Client: The target is a HicB family protein from Legionella: MKKIYHGIAFECSALEDNGMYRGFCAFFFHNNQYSYVIKKSVSEIAETKEEAENQAVELAKNYIERGLF

The starting minibinder is: NLVIRYTVTLPEEVDEDGRVEPDGEVILRAVVISEPGGGSFSETEIRLRPKSPMSRAELRAIIAKLLEILLRDAREEAAEAAAQ

Predicted starting complex, target first:
């Protein structure tokens, strides 16, 4: 799913791992010379895909608030 | 204790002038892991793609900037995990 937080767009997803789910978020950047994608995984696993995706959203918001770009 | 490990993977192919082609990706990856124990706390990946052929010097400069971002993030993740 796609979201915007503080003007920064990101995508979140979850992948199944042994009957549980792990969340991921991705940030997309580009300029005239190059593009790059930062992808972060959630350290915890969750029982549902929805839970894992929510964890990824919170991770992305935290990342944005820290100003790591 | 917590350890940060990182890798930088360069594309194999270059053009006649020694430049990395736009199809090439540079992959920077860092993990924060527990040793001993082996549990992973965090994994961050940056995939860099040039939009036009790029010299090794230009590419290295960009990689250095992205690596700084990657490692700063990994250090903050490690510090948070250690505080728990």
């Amino acid at each position: 799913m796609k979201k915007i937080y503080h003007g920064i767009a990101f995508e979140c997803s979850a992948l199944e791992d042994n009957g549980m789910y792990r969340g991921f978020c991705a940030f997309f950047f580009h300029n005239n010379q190059y593009s790059y994608v930062i992808k972060k995984s959630v350290s915890e696993i969750a029982e549902t895909k929805e839970e894992a995706e929510n964890q990824a959203v919170e991770l992305a918001k935290n990342y944005i608030e820290r100003g790591l770009f | 204790n917590l350890v940060i490990r990182y890798t930088v993977t360069l594309p194999e192919e270059v053009d006649e002038d020694g430049r990395v082609e736009p199809d090439g990706e540079v992959i920077l990856r860092a993990v924060v892991i527990s040793e001993p124990g082996g549990g992973s706390f965090s994994e961050t990946e940056i995939r860099l793609r040039p939009k036009s052929p790029m010299s090794r010097a230009e590419l290295r400069a960009i990689i250095a900037k992205l690596l700084e971002i990657l490692l700063r993030d990994a250090r903050e993740e490690a510090a948070e995990a250690a505080a728990q």

Consultant: All structures and effects discussed here come from computation, not from experiment.

Client: Is binding to the target preserved in the E45L+P50L variant?

Consultant: Yes, essentially preserved, the predictions say. Binder position 45 hydrogen-bonds to target Lys39 backbone to backbone, which leucine does just as glutamate does. Position 50 only grazes target Gln33 and Tyr34 either way. The starting design stays the parent.

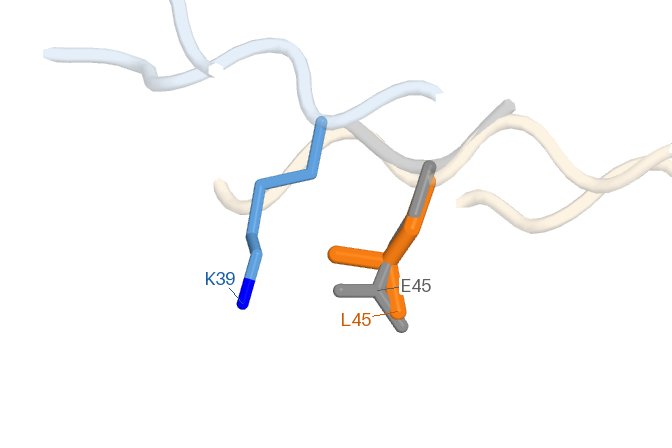
E45L beside target Lys39, with the old side chain gray, the new one orange and target residues blue. Dashes in these pictures mark polar contacts in a single prediction; the text goes by what most predictions agree on, which may be fewer bonds.

Client: So if I introduce E45K, does binding go down?

Consultant: No, it is predicted to hold steady. The backbone bond to target Lys39 survives the charge reversal, suggesting that this strand position contributes mainly through its main chain.

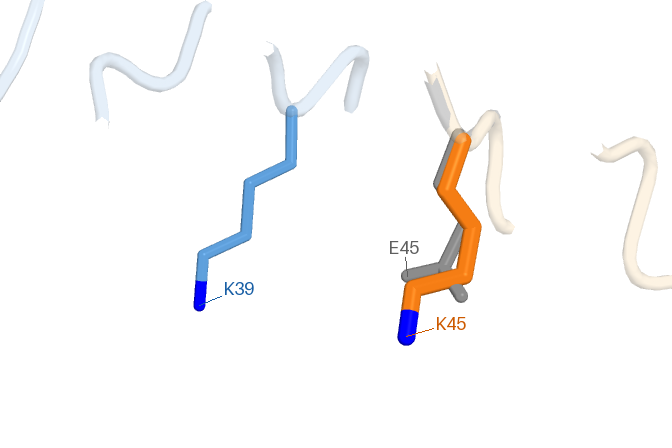
E45K beside target Lys39.

Client: How would binding shift if the binder took on K51I?

Consultant: It would probably not shift, as modelled. This loop residue loses a hydrogen bond to the backbone of target Asn31, but keeps its backbone pairing with target Gln33 and still rests against that residue and neighbouring Tyr34. The lost bond seems dispensable.

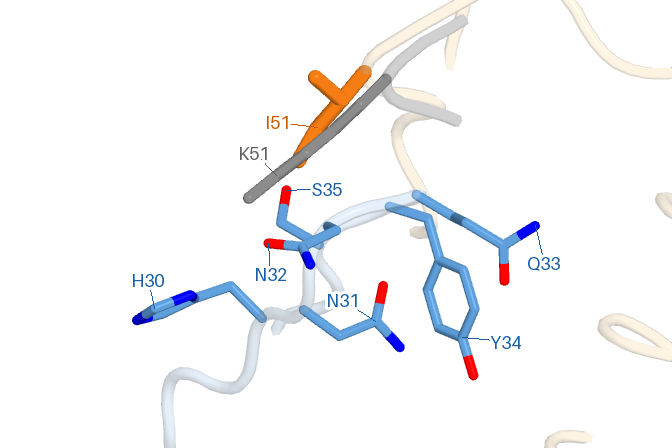
K51I with target residues His30 through Ser35.

Client: Is binding preserved in the E77S variant?

Consultant: Yes, predicted binding is essentially unchanged. Glu77, on the binder's helix, forms a salt bridge with target Lys40, whereas the short serine hardly reaches it. The design apparently manages without that charge pair.

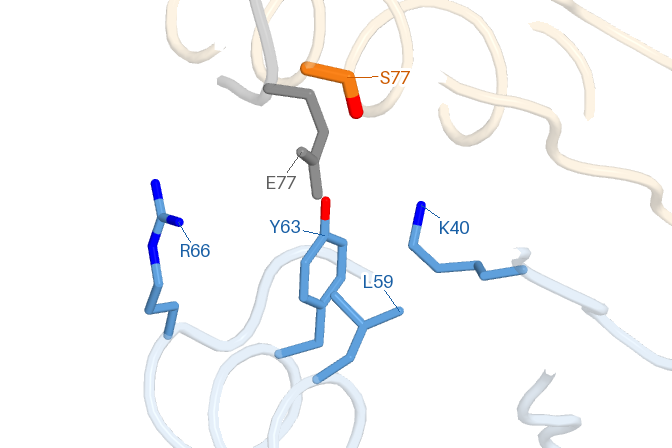
E77S with target Lys40, Leu59, Tyr63 and Arg66.

Client: If I introduce L48E, does binding go down?

Consultant: Yes, it is predicted to drop sharply. Binder Leu48 lies against target Tyr34 and Tyr36. The variant cannot be placed reliably on the target, so its contacts are unknown, but burying a charge beside those rings is plausibly costly.

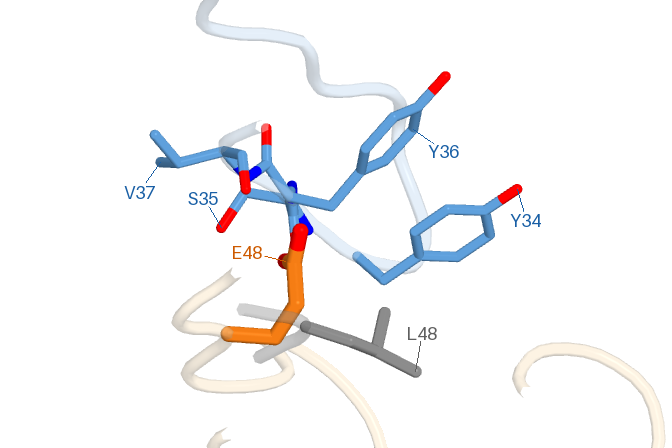
L48E laid onto the parent's pose, with target Tyr34, Ser35, Tyr36 and Val37.

Client: How would binding shift with S42T+I69L?

Consultant: It is predicted to strengthen, and this design becomes the parent. Binder Ser42 only brushes target Lys40, while threonine, with its extra methyl group, settles against target Lys40 and Leu59. Binder Ile69 skims target Ile38, Tyr63 and Leu68, while leucine makes a nonpolar contact with target Phe69. Binder Asp73 loses touch with target Leu68. Closer packing may explain the gain, but neither mutation can be credited alone.

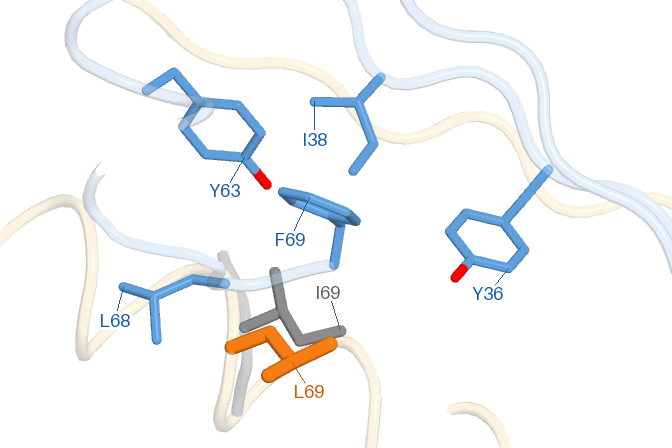
I69L with target Tyr36, Ile38, Tyr63, Leu68 and Phe69.

Client: Is binding preserved when E77D is added?

Consultant: Yes, essentially preserved in the prediction. In this parent, Glu77 pairs with target Arg66, and aspartate pairs with both target Lys40 and Arg66. However, binder Glu76 loses its salt bridge to that arginine and binder Leu69 leaves target Phe69, so gains and losses may cancel.

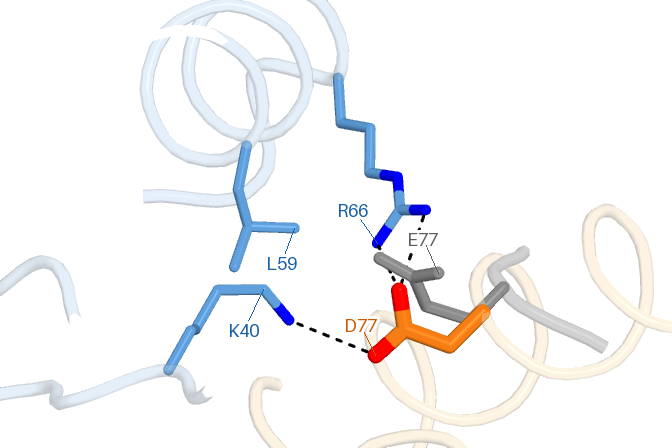
E77D with target Lys40, Leu59 and Arg66.

Client: So if I introduce I62A, does binding go down?

Consultant: No, computed binding holds steady. Alanine on the binder's helix still touches target Tyr34, as isoleucine does. Binder Met54 now meets that ring too, and binder Lys51 meets target His30, perhaps making up for the lost bulk.

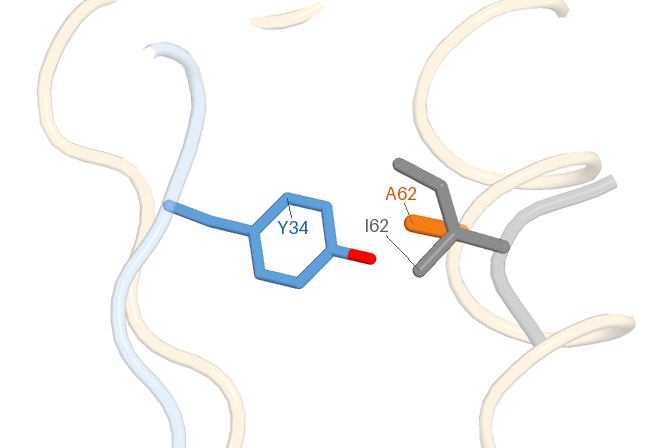
I62A beside target Tyr34.

Client: How would binding shift if the binder took on I46L?

Consultant: No real shift is expected. Both side chains reach from the binder's strand to target Tyr36 and Ile38, so this nonpolar patch seems to accept either branching pattern.

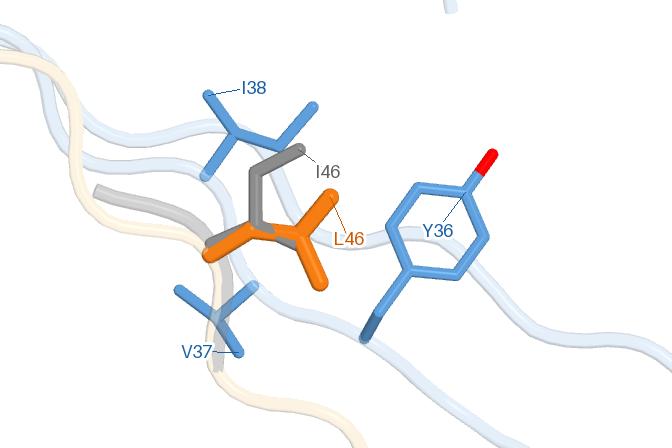
I46L with target Tyr36, Val37 and Ile38.

Client: Is binding preserved in the I46K+L69E variant?

Consultant: No, predicted binding is reduced. Binder Lys46 keeps the contact with target Ile38 but loses target Tyr36, while binder Glu69 still lies against target Phe69. Both mutations put charges on nonpolar surfaces, a likely cost, though their shares cannot be separated.

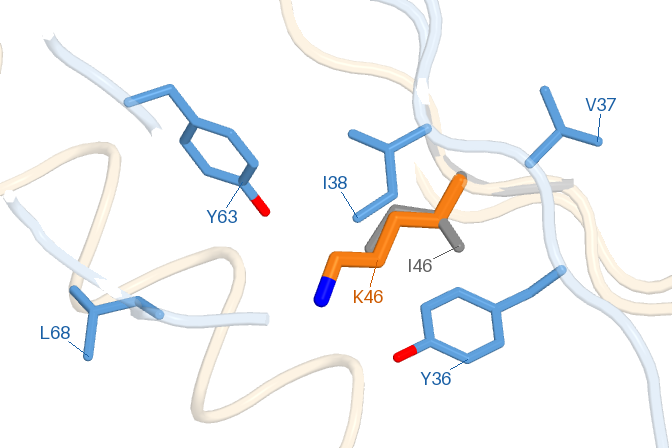
I46K with target Tyr36, Val37, Ile38, Tyr63 and Leu68.

Client: If I introduce E77R, does binding go down?

Consultant: Yes, it drops steeply in the prediction. The new arginine hydrogen-bonds to target Asn62 and Tyr63, but replaces a salt bridge to target Arg66 with a positive charge close beside it. Since serine is tolerated here in the starting design, crowding two arginines together is a likelier cause than losing the acid.

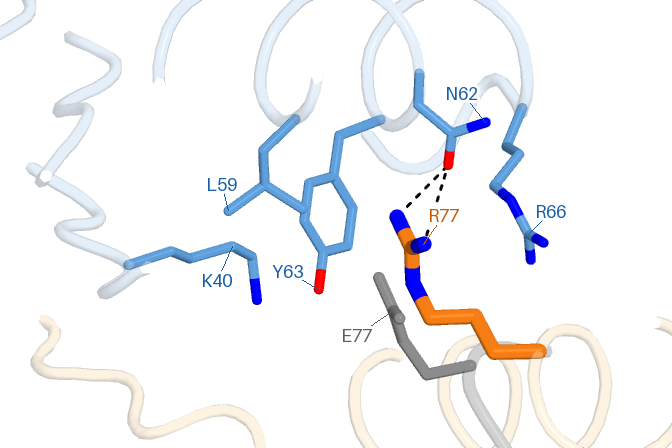
E77R with target Lys40, Asn62, Tyr63 and Arg66.

Client: How would binding shift with D73T+E77D?

Consultant: It would likely weaken, as modelled. Binder Asp73 forms salt bridges with target Lys40 and Arg66, and neutral threonine keeps only the contact with target Tyr63. Binder position 77 trades target Arg66 for a bridge to target Lys40 and a hydrogen bond to that tyrosine. E77D alone changes little, which points to the loss of Asp73, at least in this combination.

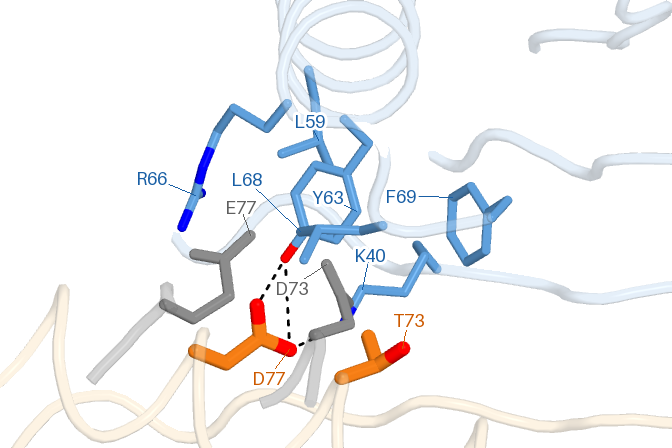
D73T+E77D with target Lys40, Tyr63, Arg66 and Leu68.

Client: Is binding preserved in the L48S+E80D variant?

Consultant: Yes, it is predicted to stay about the same. Binder Ser48 gives up leucine's contact with target Tyr34, but hydrogen-bonds to the backbone of target Ser35 and touches target Tyr36. Binder Asp80 keeps the salt bridge to target Arg66. Position 48 can apparently be small and polar, so the trouble with glutamate there may be its charge.

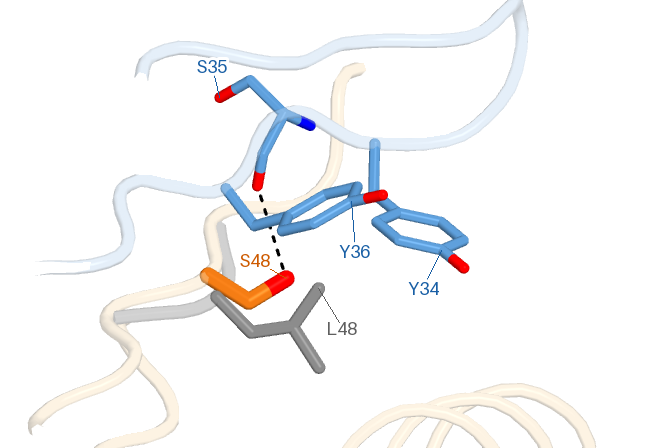
L48S with target Tyr34, Ser35 and Tyr36.

Client: So if I introduce R72H, does binding go down?

Consultant: Yes, predicted binding drops. Histidine touches target Leu68 as arginine does, so the cost seems indirect. Along the binder's helix, Leu69 loses target Phe69, and Asp73 and Glu76 lose salt bridges to target Lys40 and Arg66, respectively. The longer arginine may help seat the helix.

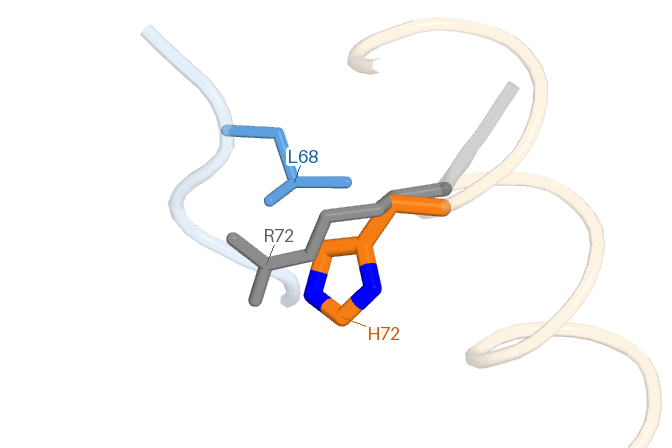
R72H beside target Leu68.

Client: How would binding shift if the binder took on L66F?

Consultant: It is expected to strengthen, and this design becomes the parent. Binder Leu66 touches target Tyr36, while the larger phenylalanine spans target Tyr34 and Tyr36, and binder Met54 joins in against the first of these. Binder Asp73 gains packing with target Arg66 and Leu68, although the helix gives up some salt bridges. Fuller aromatic packing plausibly outweighs that loss.

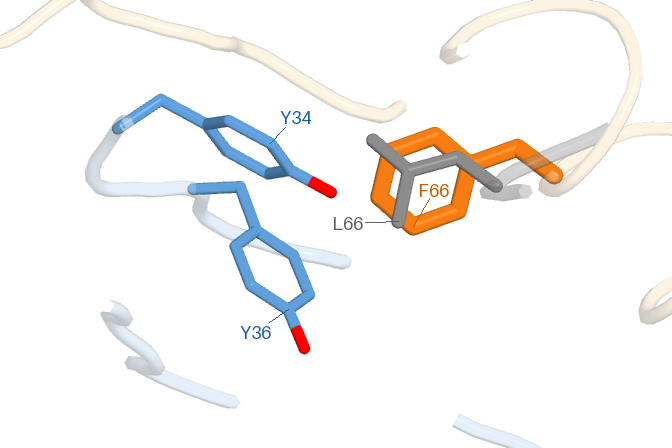
L66F with target Tyr34 and Tyr36.

Client: Is binding preserved when D73Y is added?

Consultant: No, it is greatly reduced in the prediction. Tyrosine still lies against target Tyr63 and Leu68, but loses aspartate's salt bridge and packing with target Arg66. Binder Glu76 picks up a bridge to that arginine, apparently without compensating. As with threonine, the inference is that this spot prefers a compact acid.

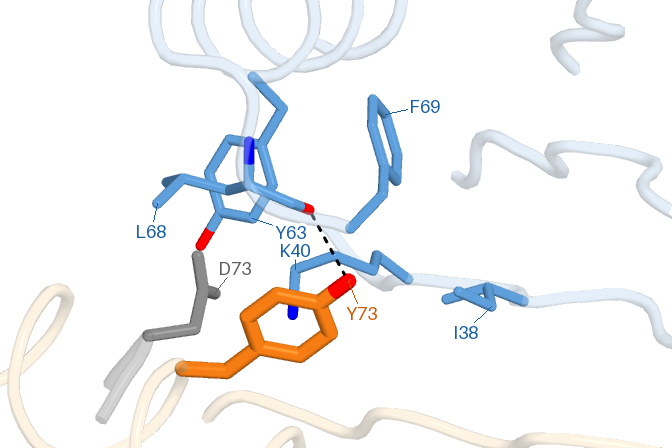
D73Y, with the parent laid onto the new pose, beside target Ile38, Lys40, Tyr63, Leu68 and Phe69.

Client: If I introduce I62K+E80Y, does binding go down?

Consultant: Yes, computed binding falls a long way. Binder Lys62 keeps the contact with target Tyr34 and adds a hydrogen bond, but binder Phe66 loses that ring. Binder Tyr80 finds no lasting partner, where glutamate bridges to target Arg66. Disturbed aromatic packing, the missing charge pair or both could be responsible.

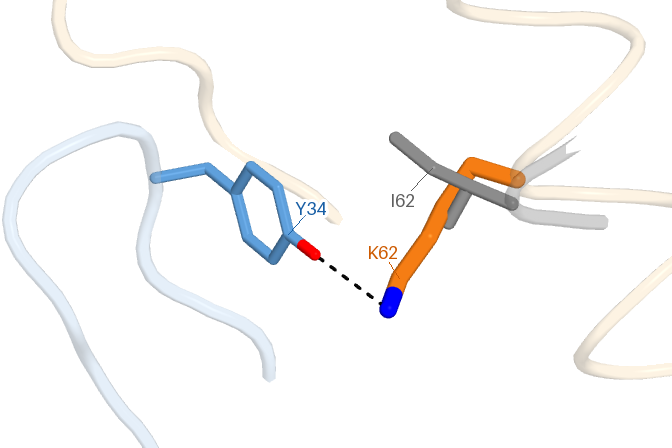
I62K beside target Tyr34.

Client: How would binding shift with F41T+E77K?

Consultant: It would probably not shift, according to the prediction. Binder Phe41 has no stable contact, and threonine only grazes target Ser43. Binder Lys77 rests against target Arg66, as glutamate does in this parent without forming a salt bridge. A positive charge here is therefore not always harmful, though the side chain, parent and accompanying mutation all differ from the E77R design.

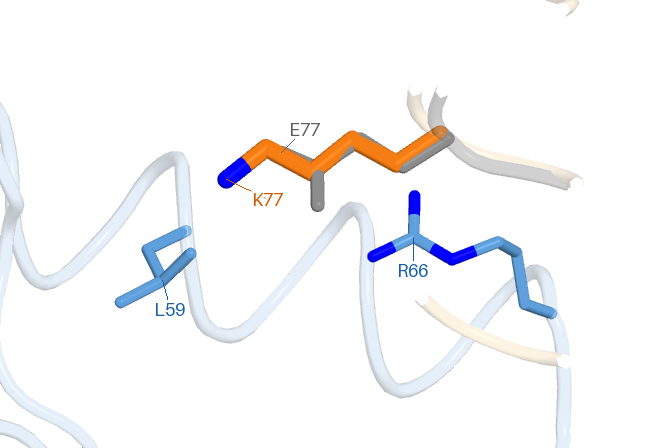
E77K with target Leu59 and Arg66.

Client: Which design comes out best overall?

Consultant: The one carrying S42T+I69L+L66F, predicted to bind far better than the start, with a confidently modelled interface: NLVIRYTVTLPEEVDEDGRVEPDGEVILRAVVISEPGGGSFTETEIRLRPKSPMSRAELRAIIAKFLELLLRDAREEAAEAAAQ

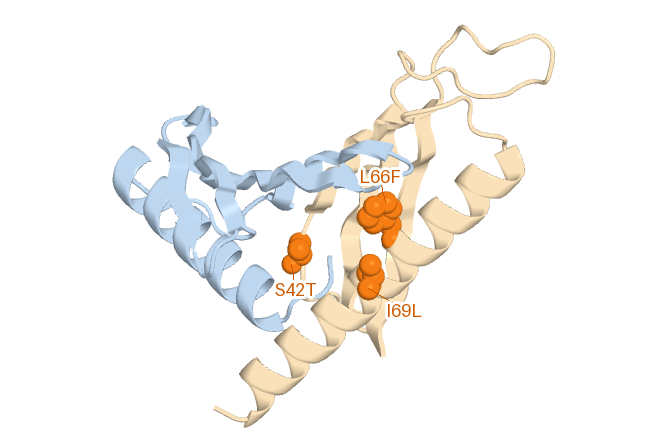
The whole final complex, with the target pale blue, the binder pale orange and side chains that differ from the start as orange spheres.

Client: What does this target want from a binder?

Consultant: The predictions favor a strand that pairs with the target's own, joining binder Glu43, Glu45, Arg47 and Arg49 to target Ser41, Lys39, Val37 and Ser35 through their backbones. The side chain at binder position 45 can vary widely.

They also favor nonpolar cover for target Tyr34, Tyr36 and Ile38, with phenylalanine at binder position 66 and isoleucine or leucine at 46. Smaller uncharged residues are tolerated at 48 and 62. Binder Leu69 and Arg72 cover the patch formed by target Leu68 and Phe69, with the leucine favored in combination with binder Thr42. Facing target Arg66, the binder does best with aspartate at 73 and probably an acid at 80, while 77 is more permissive.

The predictions argue against glutamate at binder position 48, histidine at 72, tyrosine or probably threonine at 73, and arginine at 77. They also disfavor I46K+L69E and I62K+E80Y, both of which bring charges onto the target's nonpolar surfaces.